# Designing a nanobody against a bacterial response regulator

The target, a bacterial response regulator: MERQACTRDEKIKQILVVDASLHNSQFLATILALEGYEVTIASCGYTAIAKIEANPPDLVLLDAILPELDGIQVARWIRYNRPNVAVMLMTENNKTATAPYPFGIRGYISKPFNFKTLLAQIESVCQLPTEKLNVGCKQVKG

The starting nanobody, numbered sequentially: QVQLQESGGGLVQAGGSLRLSCAASGNPDLFRYMGWYRQAPGKEREFVAAINEGGRTNYADSVKGRFTISRDNAKNTVYLQMNSLKPEDTAVYYCASLVNQYWGQGTQVTVSS

This is the structural model for those sequences.
Amino acid sequence: MERQACTRDEKIKQILVVDASLHNSQFLATILALEGYEVTIASCGYTAIAKIEANPPDLVLLDAILPELDGIQVARWIRYNRPNVAVMLMTENNKTATAPYPFGIRGYISKPFNFKTLLAQIESVCQLPTEKLNVGCKQVKG
Amino acid sequence: QVQLQESGGGLVQAGGSLRLSCAASGNPDLFRYMGWYRQAPGKEREFVAAINEGGRTNYADSVKGRFTISRDNAKNTVYLQMNSLKPEDTAVYYCASLVNQYWGQGTQVTVSS
């Protein structure tokens, strides 16, 4: 097999961090930028949606608690309007929920962040294939 | 526990230079990602520069080419060399441990015209 029509092993490159605390989002974005990711920040759900519409990232790190439009509502919007964008929730709860996550959320990132675990979780996020490759008649949901 | 002690601030004329130091103590895993932030009166705290344990750096556009962040891992110390200082650089500069989202008490830098 010489080459596929699109990259089969695409990695996360662009990340949007959504957190109402500028303090939290700046530190996380700085760490991710130092690890080679392209990172943008949003402090509320409406701004997050506007940025996702303008330049869809590969992954959104999304605080569940946001002013006005909360993180679950943002995840819902992403599921229906930009389904190729991966979402992980950020939470301070150490307990692992076994319940299904709404709107295709890929998992949780615990606060305070364990840096090694955080980067491993980001790298383990299954990237959806490009829309041309995976949204046709044979789309597989992960 | 973690402690961050900034030093090296002061009053300097525009065009001058200052070197800030940040001595860190505590759990070494908390110092893998270090940075400098600053806050001018009436403004939000803003990113200046950061460095990881391997020496990779990142800078705010406003300081690129003028400021250099470096570290001495044996001393757990991070430095910010600030050259070609402008009055707009006047602020309290905070050293930060990025992993635990902690910063020190800050050191004042004042650049007079």

All structures and binding effects described here come from computer prediction, not laboratory measurement.

## Y33R and N52Y

How do Y33R and N52Y affect the starting binder? The mutant is predicted to underperform it by far. In the binder's CDR1 loop, Y33 rests against target I31, L34, E35 and F115 and hydrogen-bonds to E35, while N52 in CDR2 only grazes the target. The mutant has no reliable placement. Arginine could complement the target's E35, but may replace a ring poorly on this largely hydrophobic patch.

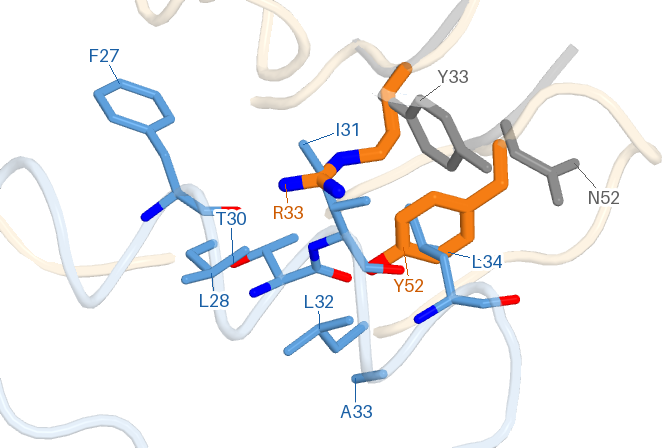
Y33R and N52Y overlaid on the earlier pose, with old side chains gray, new ones orange and target residues, including I31 and L34, blue. In every panel, a dashed line is a polar contact in that particular model; the description keeps to bonds found in a majority of the models.

## A50Y, R56N and L98F

Are A50Y, R56N and L98F bad news for binding? Yes, the prediction is much worse. Binder A50 and R56 in CDR2 normally meet target L34, and L98 in CDR3 lies against target F27, T30 and I31. No dependable pose emerges, perhaps because two new rings crowd the target helix.

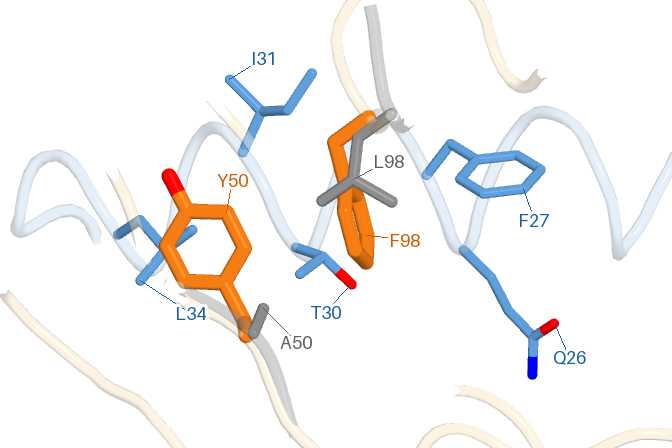
L98F and A50Y overlaid on the earlier pose, near target F27, T30, I31 and L34.

## Y33F, R56Y and L98M

With Y33F, R56Y and L98M, would the binder hold on more firmly? No, it is expected to hold less firmly. Binder F33 and M98 keep the old packing partners, and V99 gains target F115. However, phenylalanine lacks the hydroxyl that bonds to target E35, and binder Y56 hardly reaches target L34. Either loss could matter.

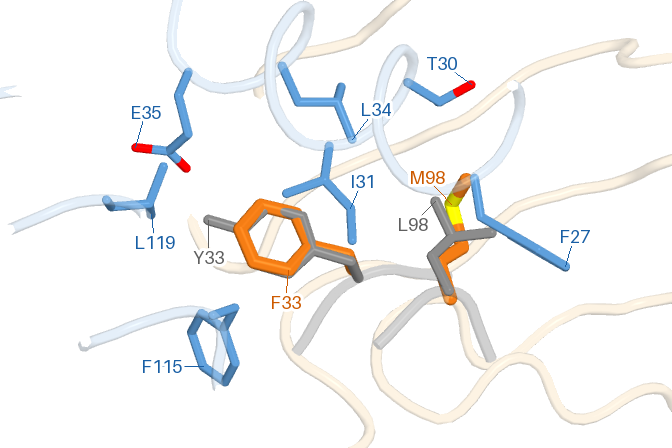
Y33F and L98M beside target F27, I31, E35 and F115.

## Y33H, A50F and L98P

Are Y33H, A50F and L98P harmful or helpful to the complex? Very harmful, by prediction. The original side chains together cover target F27, T30, I31, L34, E35 and F115, and the mutant cannot be placed with confidence. Proline may distort CDR3, and phenylalanine may not fit alanine's space.

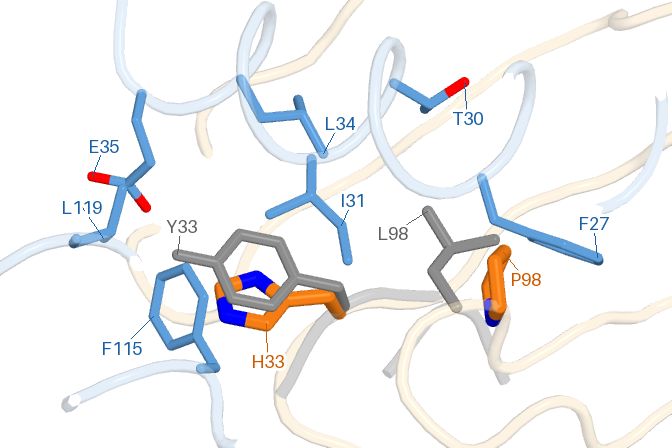
Y33H and L98P overlaid on the earlier pose, near target F27, L34 and E35.

## Y33H, I51R and L98F

How does a mutant with Y33H, I51R and L98F compare with the start? It probably underperforms. Binder H33 still bonds to target E35 but loses target I31, suggesting that the bond alone is not enough. Binder F98 keeps leucine's partners, and position 51 in CDR2 only brushes target L34 either way.

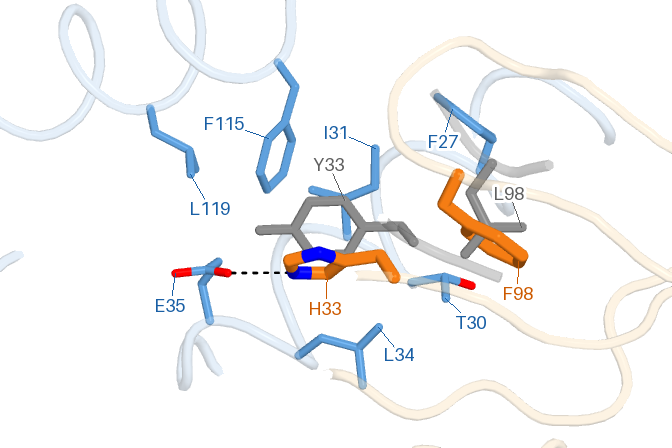
Y33H and L98F beside target F27, I31, L34 and E35.

## R32Y and N100S

Do R32Y and N100S spell bad news for binding? No, the predicted news is good, and this mutant becomes the current lead. Neither position, in CDR1 and CDR3 respectively, touches the target steadily before or after. Elsewhere, binder R45 gains a backbone hydrogen bond with target Q26 and binder V99 meets target F115, so the benefit may be indirect.

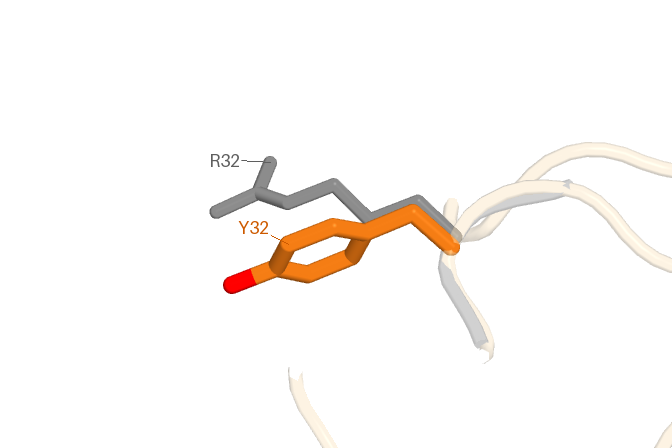
R32Y, with no target residue near enough to draw.

## R56K, T57E and N58Y

Would R56K, T57E and N58Y give a firmer grip? No, the modelled grip is about the same, so the current lead stays. In CDR2, K56 loses arginine's hydrogen bond to the backbone of target L34, while Y58 extends its position's contact from target L34 to A33 as well. These changes may cancel. Binder position 57 remains marginal.

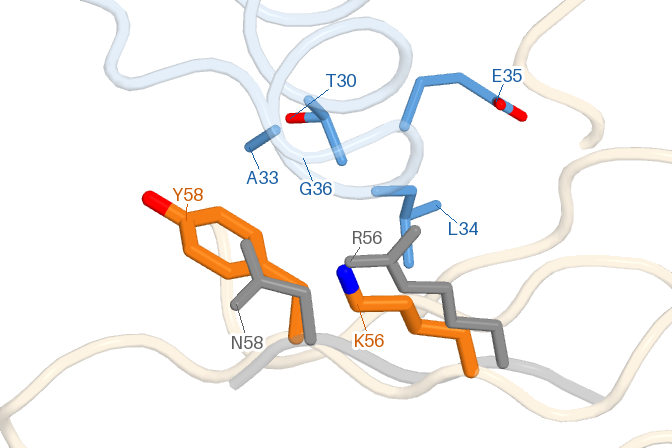
R56K and N58Y beside target A33, L34 and E35.

## Y33T and V99F

Do Y33T and V99F harm or help the complex? They are predicted to harm it greatly, leaving no trustworthy pose. Threonine is probably too short to span target I31, L34 and E35 as tyrosine does, and phenylalanine in CDR3 may disturb the fit against target F115.

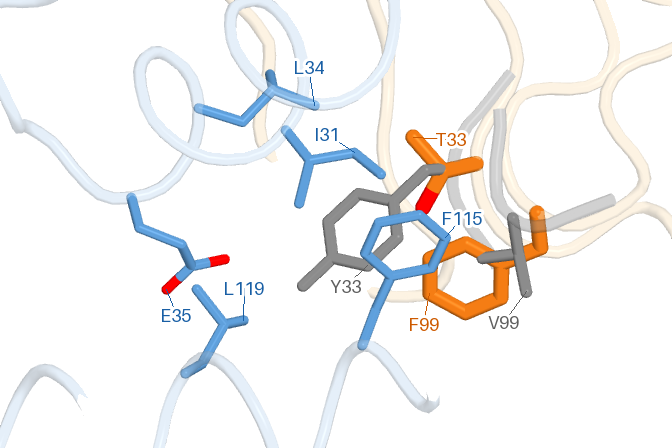
Y33T and V99F with target I31, L34, E35 and F115.

## R56P, A96Y, L98V and V99I

How do R56P, A96Y, L98V and V99I measure up to the current lead? They probably fall far short. Proline cannot supply binder R56's bond to target L34. In CDR3, enlarging A96 while shortening L98 may spoil the fit around target F27, though the pose is too uncertain to tell.

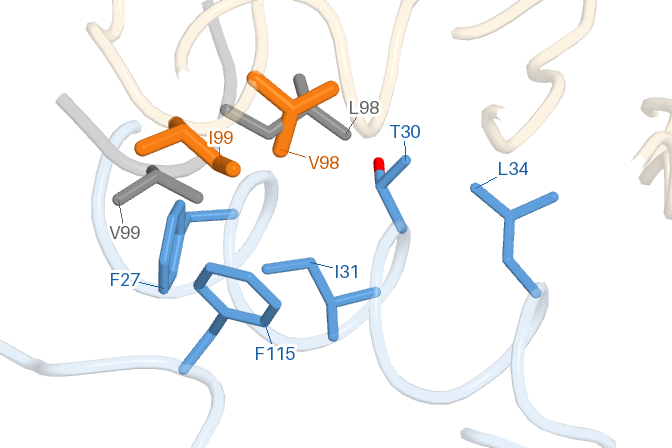
L98V and V99I with target F27, T30, I31 and F115.

## Y33S, L98E, V99Y and Q101L

Is combining Y33S, L98E, V99Y and Q101L bad news? Yes, predicted binding is far worse, with no convincing placement. Serine removes binder Y33's ring, and glutamate puts a charge where leucine meets target F27 and I31, both plausibly costly. The other two mutations alter CDR3 residues that touch target F115 and F27, with unknown effect.

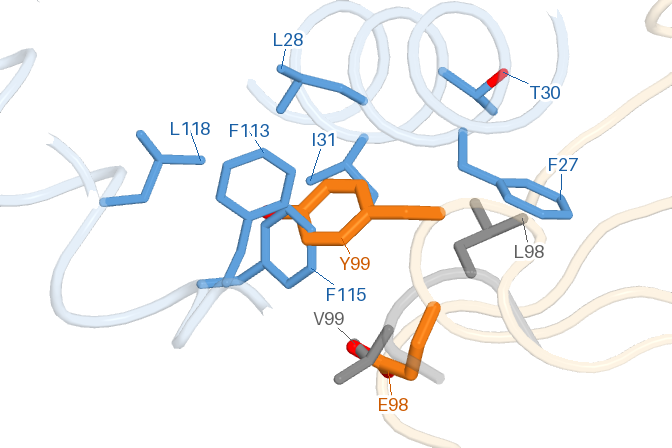
V99Y and L98E overlaid on the earlier pose, near target F27, I31 and F115.

## V99I and Q101L

Would the binder hold tighter with V99I and Q101L? No, it is expected to hold about as before, and neither is kept. Binder I99 still meets target F115 and binder L101 still meets target F27. Position 101's backbone bond to target H23 and binder R56's packing against target L34 disappear, apparently at little net cost.

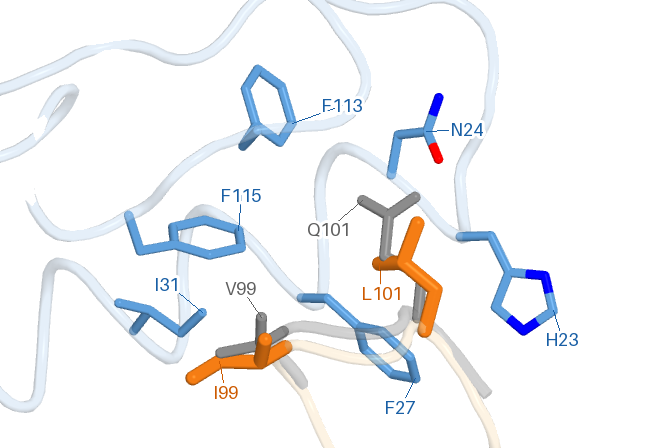
Q101L and V99I beside target H23, F27 and F115.

## V99W and Q101L

Are V99W and Q101L harmful or helpful? Harmful, the prediction says. Binder L101 again keeps target F27, while W99 reaches beyond target F115 to I31, F113 and N114 and bonds to F113's backbone. Only position 99 differs from the previous mutant, so the decline points to tryptophan, although its added contacts do not explain why.

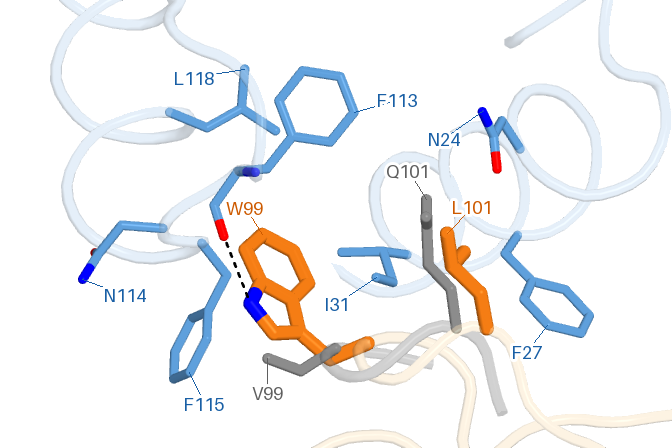
V99W and Q101L beside target F27, I31, F113, N114 and F115.

## Y33Q, N58S and V99I

How does the binder fare with Y33Q, N58S and V99I? It probably trails the current lead by a wide margin. Binder Q33 bonds to target E35 and the backbone of I31, S58 and I99 keep the old partners, and N52 gains a bond to target L34's backbone. Yet framework Y37 loses its contacts with target Q26 and T30, and binder R45 its bond to Q26. New polar bonds may be poor compensation for tyrosine's ring.

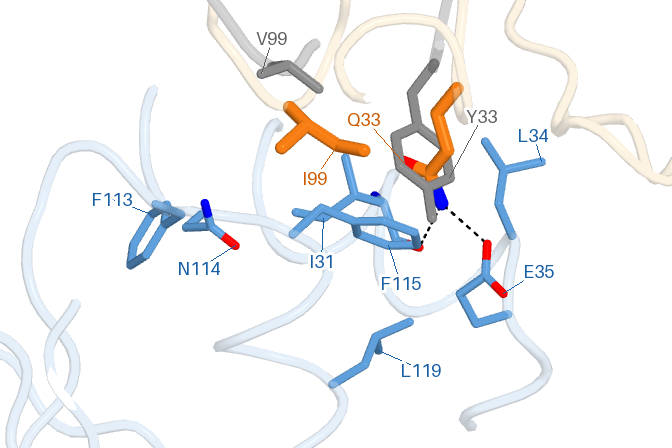
Y33Q and V99I beside target I31, L34, E35 and F115.

## F31I, N58L and Q101H

Are F31I, N58L and Q101H bad news for binding? No, computed binding improves, and this mutant becomes the current lead. Binder H101 trades the backbone bond to target H23 for packing and a hydrogen bond with N24, while keeping F27. Binder L58 offers target L34 a hydrophobic partner, and position 31 in CDR1 makes no lasting contact. The changes at 58 and 101 may outweigh the loss of the same framework contacts as in the previous mutant.

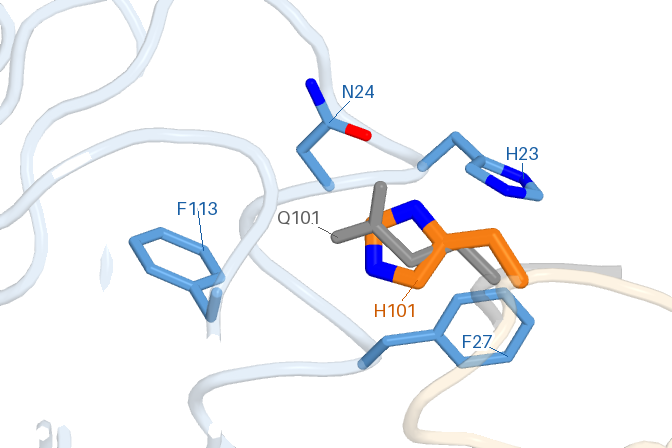
Q101H beside target H23, N24, F27 and F113.

## A50R, A96P and L98Y

Would A50R, A96P and L98Y make the hold firmer? No, it is predicted to be far weaker, and no clear pose forms. Binder A50 and A96 sit against target L34 and F27 respectively. Arginine and tyrosine may be too bulky beside this helix, and proline may strain the base of CDR3.

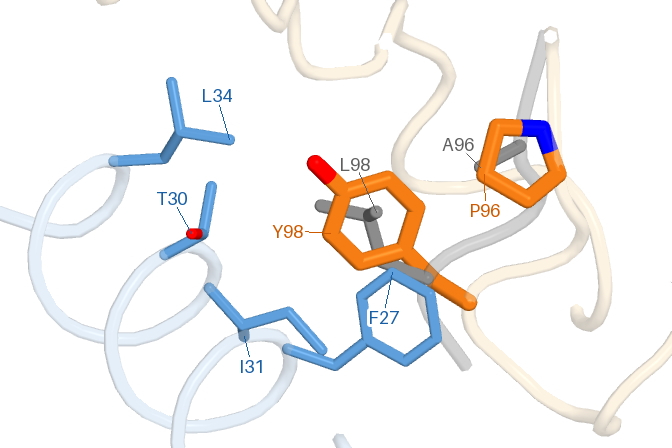
L98Y and A96P overlaid on the earlier pose, near target F27, T30, I31 and L34.

## P28E, M34I, N52S and E53R

Do P28E, M34I, N52S and E53R harm or help? They are predicted to help, and all four join the current lead. Binder positions 28 and 34 in CDR1 and 53 in CDR2 have no stable target contact before or after. Position 52 goes from grazing target L34 and E35 to grazing only L34. The contacts leave this gain unexplained.

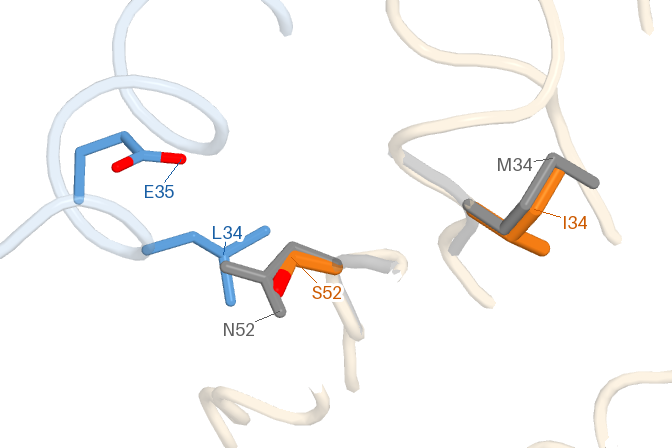
N52S and M34I near target L34 and E35.

## What this target wants

The best design overall, predicted to bind far better than the start, is: QVQLQESGGGLVQAGGSLRLSCAASGNEDLIYYIGWYRQAPGKEREFVAAISRGGRTLYADSVKGRFTISRDNAKNTVYLQMNSLKPEDTAVYYCASLVSHYWGQGTQVTVSS

It carries P28E, F31I, R32Y, M34I, N52S, E53R, N58L, N100S and Q101H.

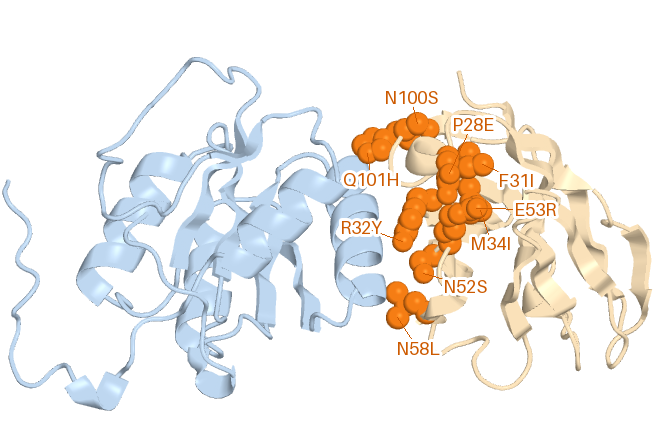
The final complex, with the target pale blue, the binder pale orange and side chains that differ from the start as orange spheres.

The predictions favor hydrophobic cover for the target's helical F27, I31, L34 and F115. At the center, they favor binder Y33, which combines a ring with a bond to target E35, an aliphatic L98, and small alanines at 50 and 96. Every mutant that changes one of these fares worse, though always alongside other mutations. Framework aromatics complete the surface, with Y37 and W103 on target F27 and F47 on target T30.

At the edges, the favored design sets a modest hydrophobic V99 against target F115, L58 against target A33 and L34, and hydrogen bonds from H101 to target N24 and from R56 to target L34's backbone. In the final complex, binder D29 and Y32 also reach target F115, and D29 forms a salt bridge with target K116.

The predictions discourage replacing binder Y33 or L98, enlarging either alanine, or putting tryptophan at 99. They favor keeping that center intact and varying the loop positions around it.